The target is a DNA-binding protein from Bacillaceae, possibly a single domain of it.

Target sequence: MEYEEFQNRINEFKQLEMTIPRYYEYIDDDIELTPNDIASIFQKDVKRVRCWFNPGLKHGALPSIDPTRHRCTGRQLKEWLFKRDLRSLMKDKKFMELR

Starting nanobody, numbered sequentially along the chain: QVQLVESGGGLVQAGDSLRLSCAASGRPLRFQVIGWFRQALGKEREFVAVINLFSGSIYYTDSVKGRFTISRDNAKNTVYLQMNSLKPEDTAVYYCARPKRLSSDDYDEPEEYKYWGQGTQVTVSS

Predicted complex (target, then binder):
Amino acid sequence: MEYEEFQNRINEFKQLEMTIPRYYEYIDDDIELTPNDIASIFQKDVKRVRCWFNPGLKHGALPSIDPTRHRCTGRQLKEWLFKRDLRSLMKDKKFMELR
Amino acid sequence: QVQLVESGGGLVQAGDSLRLSCAASGRPLRFQVIGWFRQALGKEREFVAVINLFSGSIYYTDSVKGRFTISRDNAKNTVYLQMNSLKPEDTAVYYCARPKRLSSDDYDEPEEYKYWGQGTQVTVSS
Repeated sequence: MEYEEFQNRINEFKQLEMTIPRYYEYIDDDIELTPNDIASIFQKDVKRVRCWFNPGLKHGALPSIDPTRHRCTGRQLKEWLFKRDLRSLMKDKKFMELR
Repeated sequence: QVQLVESGGGLVQAGDSLRLSCAASGRPLRFQVIGWFRQALGKEREFVAVINLFSGSIYYTDSVKGRFTISRDNAKNTVYLQMNSLKPEDTAVYYCARPKRLSSDDYDEPEEYKYWGQGTQVTVSS
């Protein structure tokens, strides 16, 4: 399942009372976020979040809008997080039934 | 996409109060900033107030400090602007808006805002 399909069907998942990370609902696709913004939202160390932008990250770096000051869109962040979340979502029996 | 709709405007007399609403459709307003601007006839949009719904920070332009109060109701997905002790100088179309960025030093500049409501007219007669 691709991110766009997941996002379009998120209300179906909520109707099934599935546990969906709240950031898929609360973070607008178009908003621009700094590492500090992301760290505050996720209650993470900002140094940890900055590593998400590293080009050598094993499963793909979080894209940046600005090459000198890391920033991403909400969509870029959620797509990047979705690649990591998909494994847990696919374990949910209700999610698999909607496929 | 979040759509913003202002309401609560009207014709009042100086000294009266009004409460404007900025209702958002779609996703909850949690990691967002909502600004209020106003535009008098023949003038440019000017900053009134802003709330960062994530941090709780609130700022007002000097001319409305102590008279206007910004607040929110998360259950209704709405931000309010309570306007007390209204003056004829407050006459304008009032807009709510949300910016491109969650963090900005330029929250008082209209260029920072990507999405705008349609506006609601407030007219304060002497």

All structures and binding effects described here come from computation, not measurement.

The first round tries R30Y in the nanobody's CDR1, where Arg30 rests against the target's Tyr26. Predicted binding is essentially unchanged, so the starting sequence remains the working design. Tyr30 keeps the Tyr26 contact, while the binder's Arg27 loses a hydrogen bond to the backbone of target Glu25. A positive charge seems unnecessary for covering this ring.

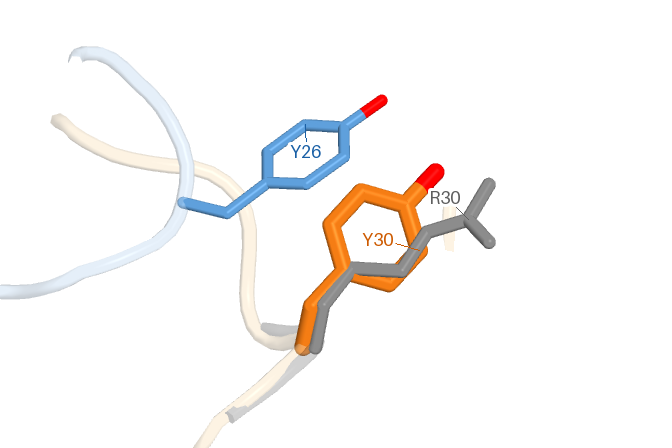
R30Y beside target Tyr26, with the old side chain in gray, the new one in orange and target residues in blue. Each close-up shows one of several predicted models, with close polar atoms joined by dashes; the text follows the consensus of the predictions, so the two can differ.

Next door is F31I, replacing a phenylalanine that lies against Tyr26, Ile27 and Ile41 of the target. The mutation is predicted to improve binding and joins the working design. Isoleucine reaches the same residues, although Arg27 again loses its hydrogen bond to Glu25. A compact aliphatic side chain may fit this hydrophobic patch more easily than a rigid ring.

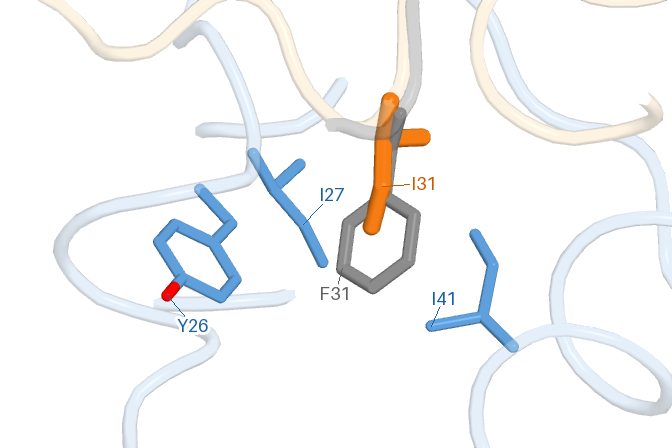
F31I with target Tyr26, Ile27 and Ile41.

L102T moves to CDR3. The binder's Leu102 nestles against target Ile31, Leu33 and Asp37, and its backbone hydrogen-bonds to that of target Glu32. The change is computed to be strongly unfavorable, and leucine stays. No reliable binding pose emerges. Threonine, shorter and partly polar, probably cannot cover the hydrophobic surface as leucine does.

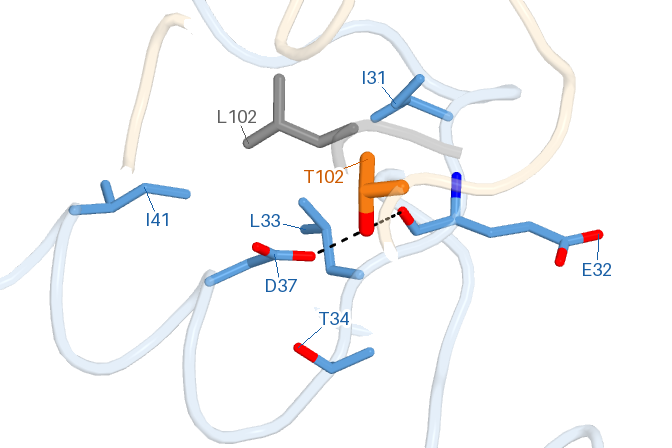
L102T among target Ile31, Glu32, Leu33, Thr34, Asp37 and Ile41.

R101N replaces a CDR3 arginine that lies along the target's Glu32 and forms a salt bridge with it. This arginine also touches target Arg71 and sits near the like charge of Arg69. The modelled interaction gets much weaker, so the mutation is dropped. The variant cannot be placed on the target with confidence, which suggests that pairing with Glu32 is worth more than any relief from nearby positive charges.

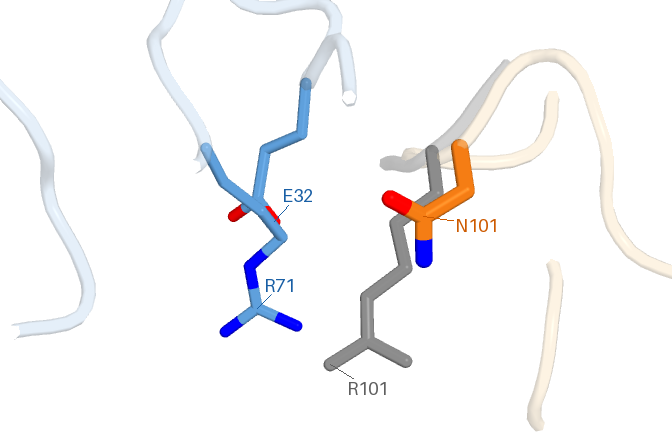
R101N with target Glu32 and Arg71.

With S103F, the position in question is a CDR3 serine that hydrogen-bonds to Asp37 on a target helix. This is predicted to impair binding severely and is not kept. There is no trustworthy pose to inspect, but phenylalanine has no hydroxyl to offer the carboxylate and adds considerable bulk. Either could be responsible.

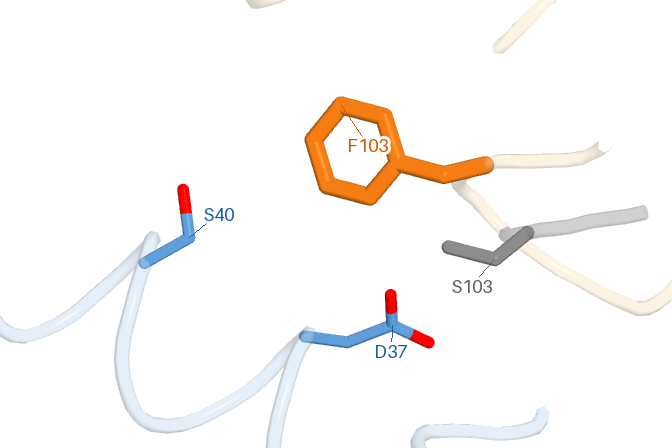
S103F near target Asp37 and Ser40.

R101E reverses the charge of the binder residue that pairs with target Glu32 near Arg69 and Arg71. The computed effect is highly unfavorable, and Arg101 stays. No convincing complex is found. Although glutamate might in principle suit the target's arginines, it would also face the negative Glu32, plausibly turning an attraction into a repulsion.

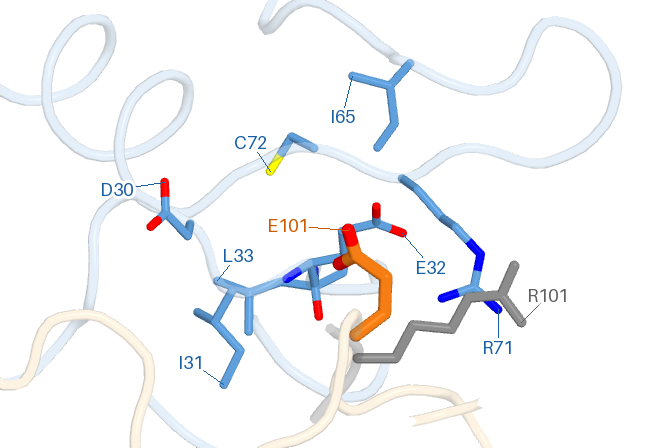
R101E laid onto the earlier design's pose, with target Asp30, Ile31, Glu32, Leu33, Ile65, Arg71 and Cys72.

The next round, L102K, puts lysine where the binder's leucine meets target Ile31, Leu33 and Asp37. Here the modelled interaction becomes far weaker, and the working design is unchanged. The pose is too uncertain to read. Any attraction to Asp37 is probably outweighed by the cost of pressing a charged group against hydrophobic side chains.

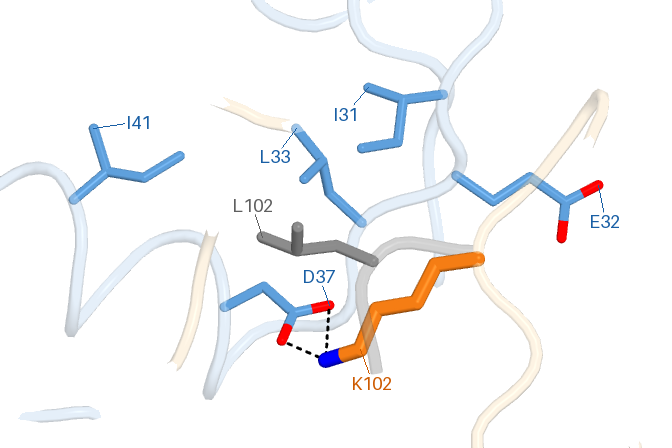
L102K with target Ile31, Glu32, Leu33, Asp37 and Ile41.

In CDR2, F54L changes a phenylalanine that leans on the target's helical Ser40 and Ile41. It is computed to be favorable and is carried forward alongside F31I. Leu54 touches only Ile41, while the binder's Arg27 regains its hydrogen bond to the Glu25 backbone and now contacts target Ile27. The smaller side chain may let CDR1 settle more closely.

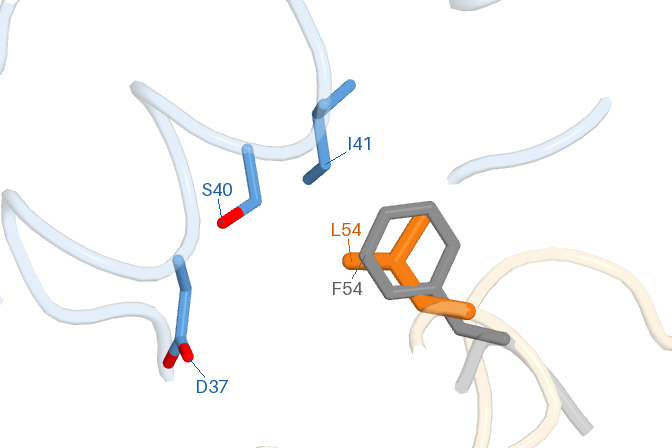
F54L beside target Asp37, Ser40 and Ile41.

L54I then swaps that new leucine, resting on target Ile41, for its isomer. The swap is predicted to impair binding heavily, so Leu54 is retained. No dependable pose remains to explain so large an effect. One possibility is shape: isoleucine branches right next to the backbone, unlike leucine and phenylalanine, and may crowd the loop or the facing helix.

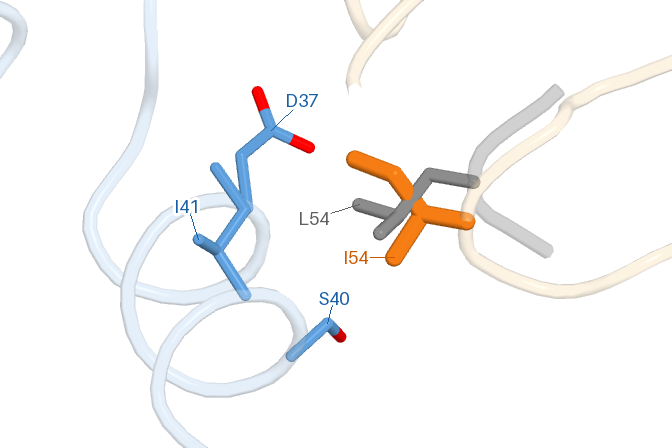
L54I beside target Asp37, Ser40 and Ile41.

R101S shortens the binder's arginine, which in the working design still forms its salt bridge with target Glu32 close to Arg71. The modelled interaction weakens sharply, and serine is not adopted. The complex has no well-defined arrangement. Serine lacks the charge and is probably too short to lie along Glu32.

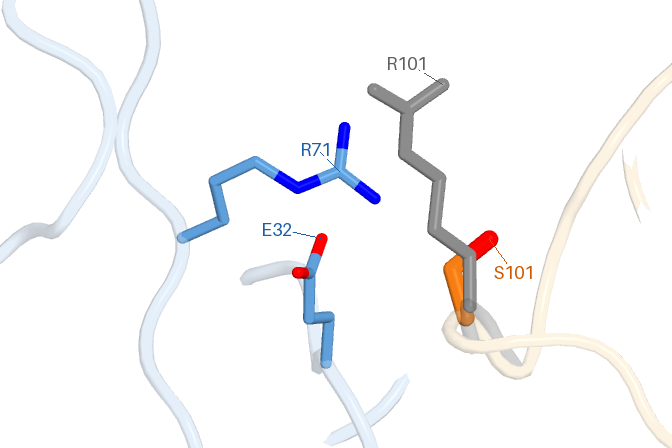
R101S with target Glu32 and Arg71.

R101H offers target Glu32 an imidazole ring in place of the same salt-bridging arginine. This is computed to be unfavorable, though less so than the earlier substitutions here, and arginine is kept. His101 still lies against Glu32 and hydrogen-bonds to it. A mostly neutral donor with enough reach seems to replace part of what the salt bridge provides.

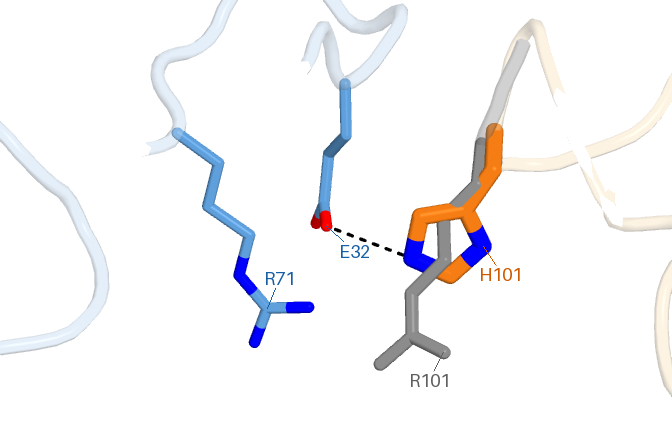
R101H with target Glu32 and Arg71.

Another ring, R101F, takes the place of the arginine paired with target Glu32. It is predicted to impair binding greatly and is set aside. Phe101 touches Glu32 but makes no polar bond to it. The binder's Leu102 also loses its backbone hydrogen bond to Glu32, and Arg27 loses its packing against target Glu25 and Ile27. The comparison with histidine suggests that contact alone is insufficient and that Glu32 needs a polar partner.

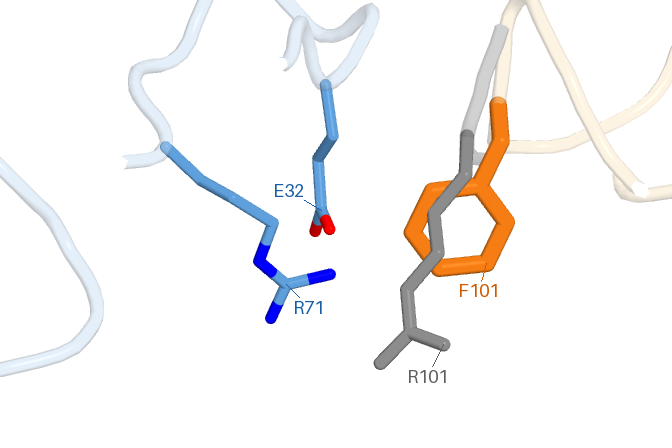
R101F with target Glu32 and Arg71.

Back in CDR1, R30H alters the arginine lying on the target's Tyr26. The modelled interaction gets weaker, so Arg30 remains. Histidine still meets Tyr26, but the binder's Arg27 no longer packs against target Glu25 and Ile27. Perhaps the smaller ring supports this loop less well than arginine or tyrosine, although tyrosine was tried in an earlier version of the design.

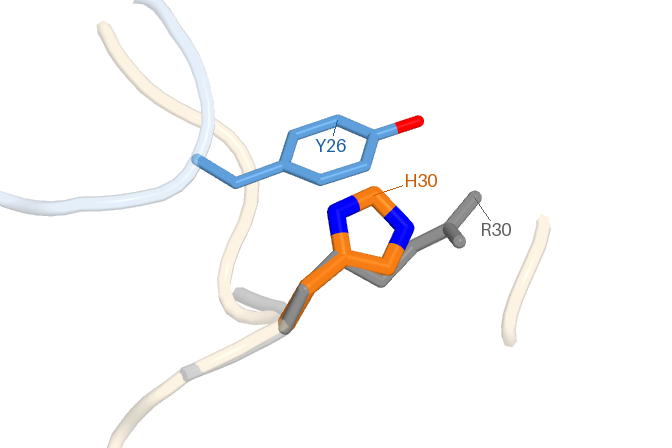
R30H beside target Tyr26.

L102N substitutes an amide of similar size for the leucine that sits on target Ile31, Leu33 and Asp37. Computed to be very unfavorable, it is discarded. Once again no credible pose is obtained. Taken with threonine and lysine, this points to a need for hydrophobic character, beyond simply filling the space.

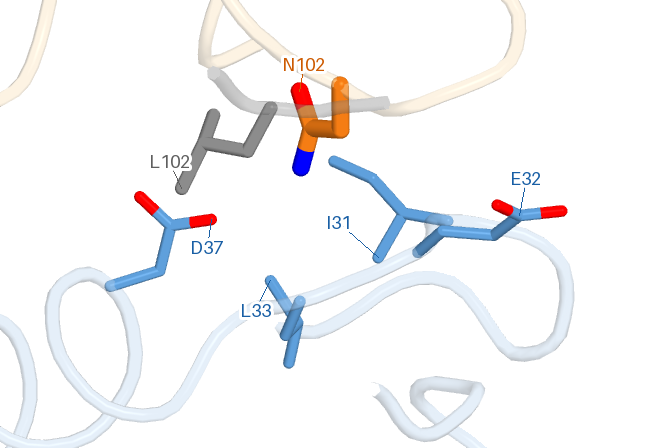
L102N laid onto the earlier design's pose, with target Ile31, Glu32, Leu33 and Asp37.

P99A changes a CDR3 proline that has no persistent contact with the target. The mutation is predicted to improve binding and enters the working design. Ala99 does not engage the target either, but the binder's Lys114 now packs against target Asp30, already its salt-bridge partner. Removing proline's backbone constraint may let the loop sit better, though that is an indirect inference.

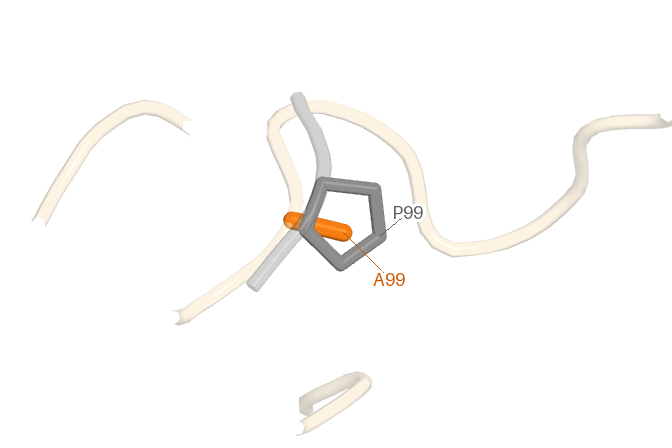
P99A, with no target residue close enough to be drawn.

E109R reverses the charge at another CDR3 position that makes no lasting contact with the target. The modelled interaction stays about the same, and Glu109 is retained. Arg109 also stays clear of the target, and the binder's Leu102 picks up a contact with target Ile41 without evident benefit. Positive charge seems to offer little when it has no partner in reach.

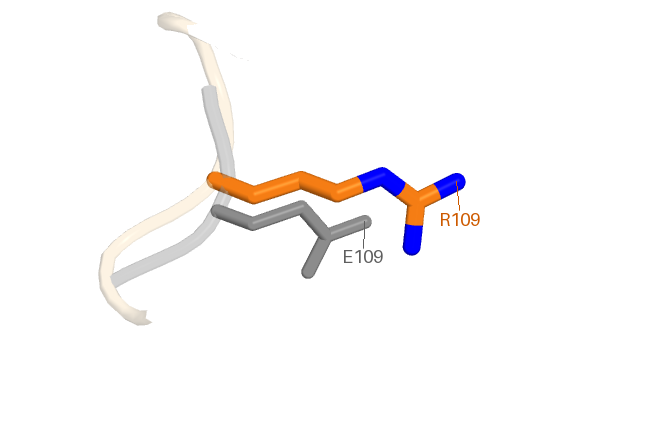
E109R, with no target residue close enough to be drawn.

The best design overall combines F31I, F54L and P99A. It is predicted to bind far better than the starting nanobody, with moderate confidence in the modelled interface.

Final sequence: QVQLVESGGGLVQAGDSLRLSCAASGRPLRIQVIGWFRQALGKEREFVAVINLLSGSIYYTDSVKGRFTISRDNAKNTVYLQMNSLKPEDTAVYYCARAKRLSSDDYDEPEEYKYWGQGTQVTVSS

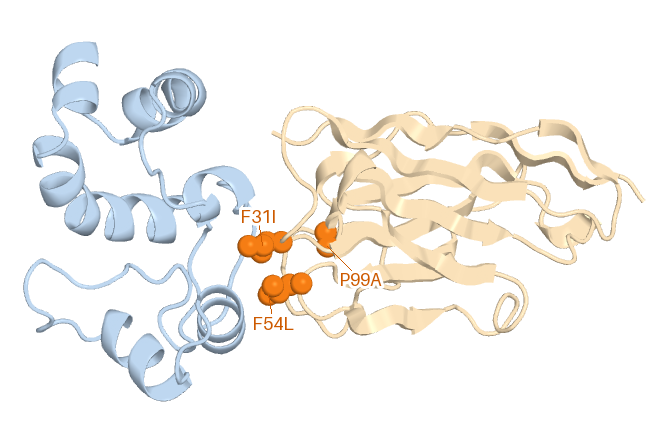
The whole final complex, with the target in pale blue, the binder in pale orange and side chains that differ from the start as orange spheres.

The predictions favor a binder that pairs basic and polar side chains with the target's acidic loop while covering the hydrophobic residues beside it. CDR3 carries the most sensitive cluster. Binder position 101 prefers arginine for target Glu32, position 102 prefers leucine against target Ile31 and Leu33, and position 103 does well with a small hydrogen-bond donor for Asp37. The backbones of binder Lys100 and Leu102 also bond to the Glu32 backbone. Further along, binder Arg27 and Arg98 pair with target Asp28, while Arg98, Lys114 and Tyr115 engage Asp30. These side chains were never varied, so their importance is inferred from the structure alone.

Around target Tyr26 and Ile41, the predictions favor isoleucine at binder position 31 and arginine or tyrosine at 30. Leucine is preferred at 54 and alanine at 99, even though neither holds a steady target contact in the final model. They argue against replacing Arg101 with neutral or acidic residues, and against polar or charged residues at 102, a bulky ring at 103, isoleucine at 54 and histidine at 30.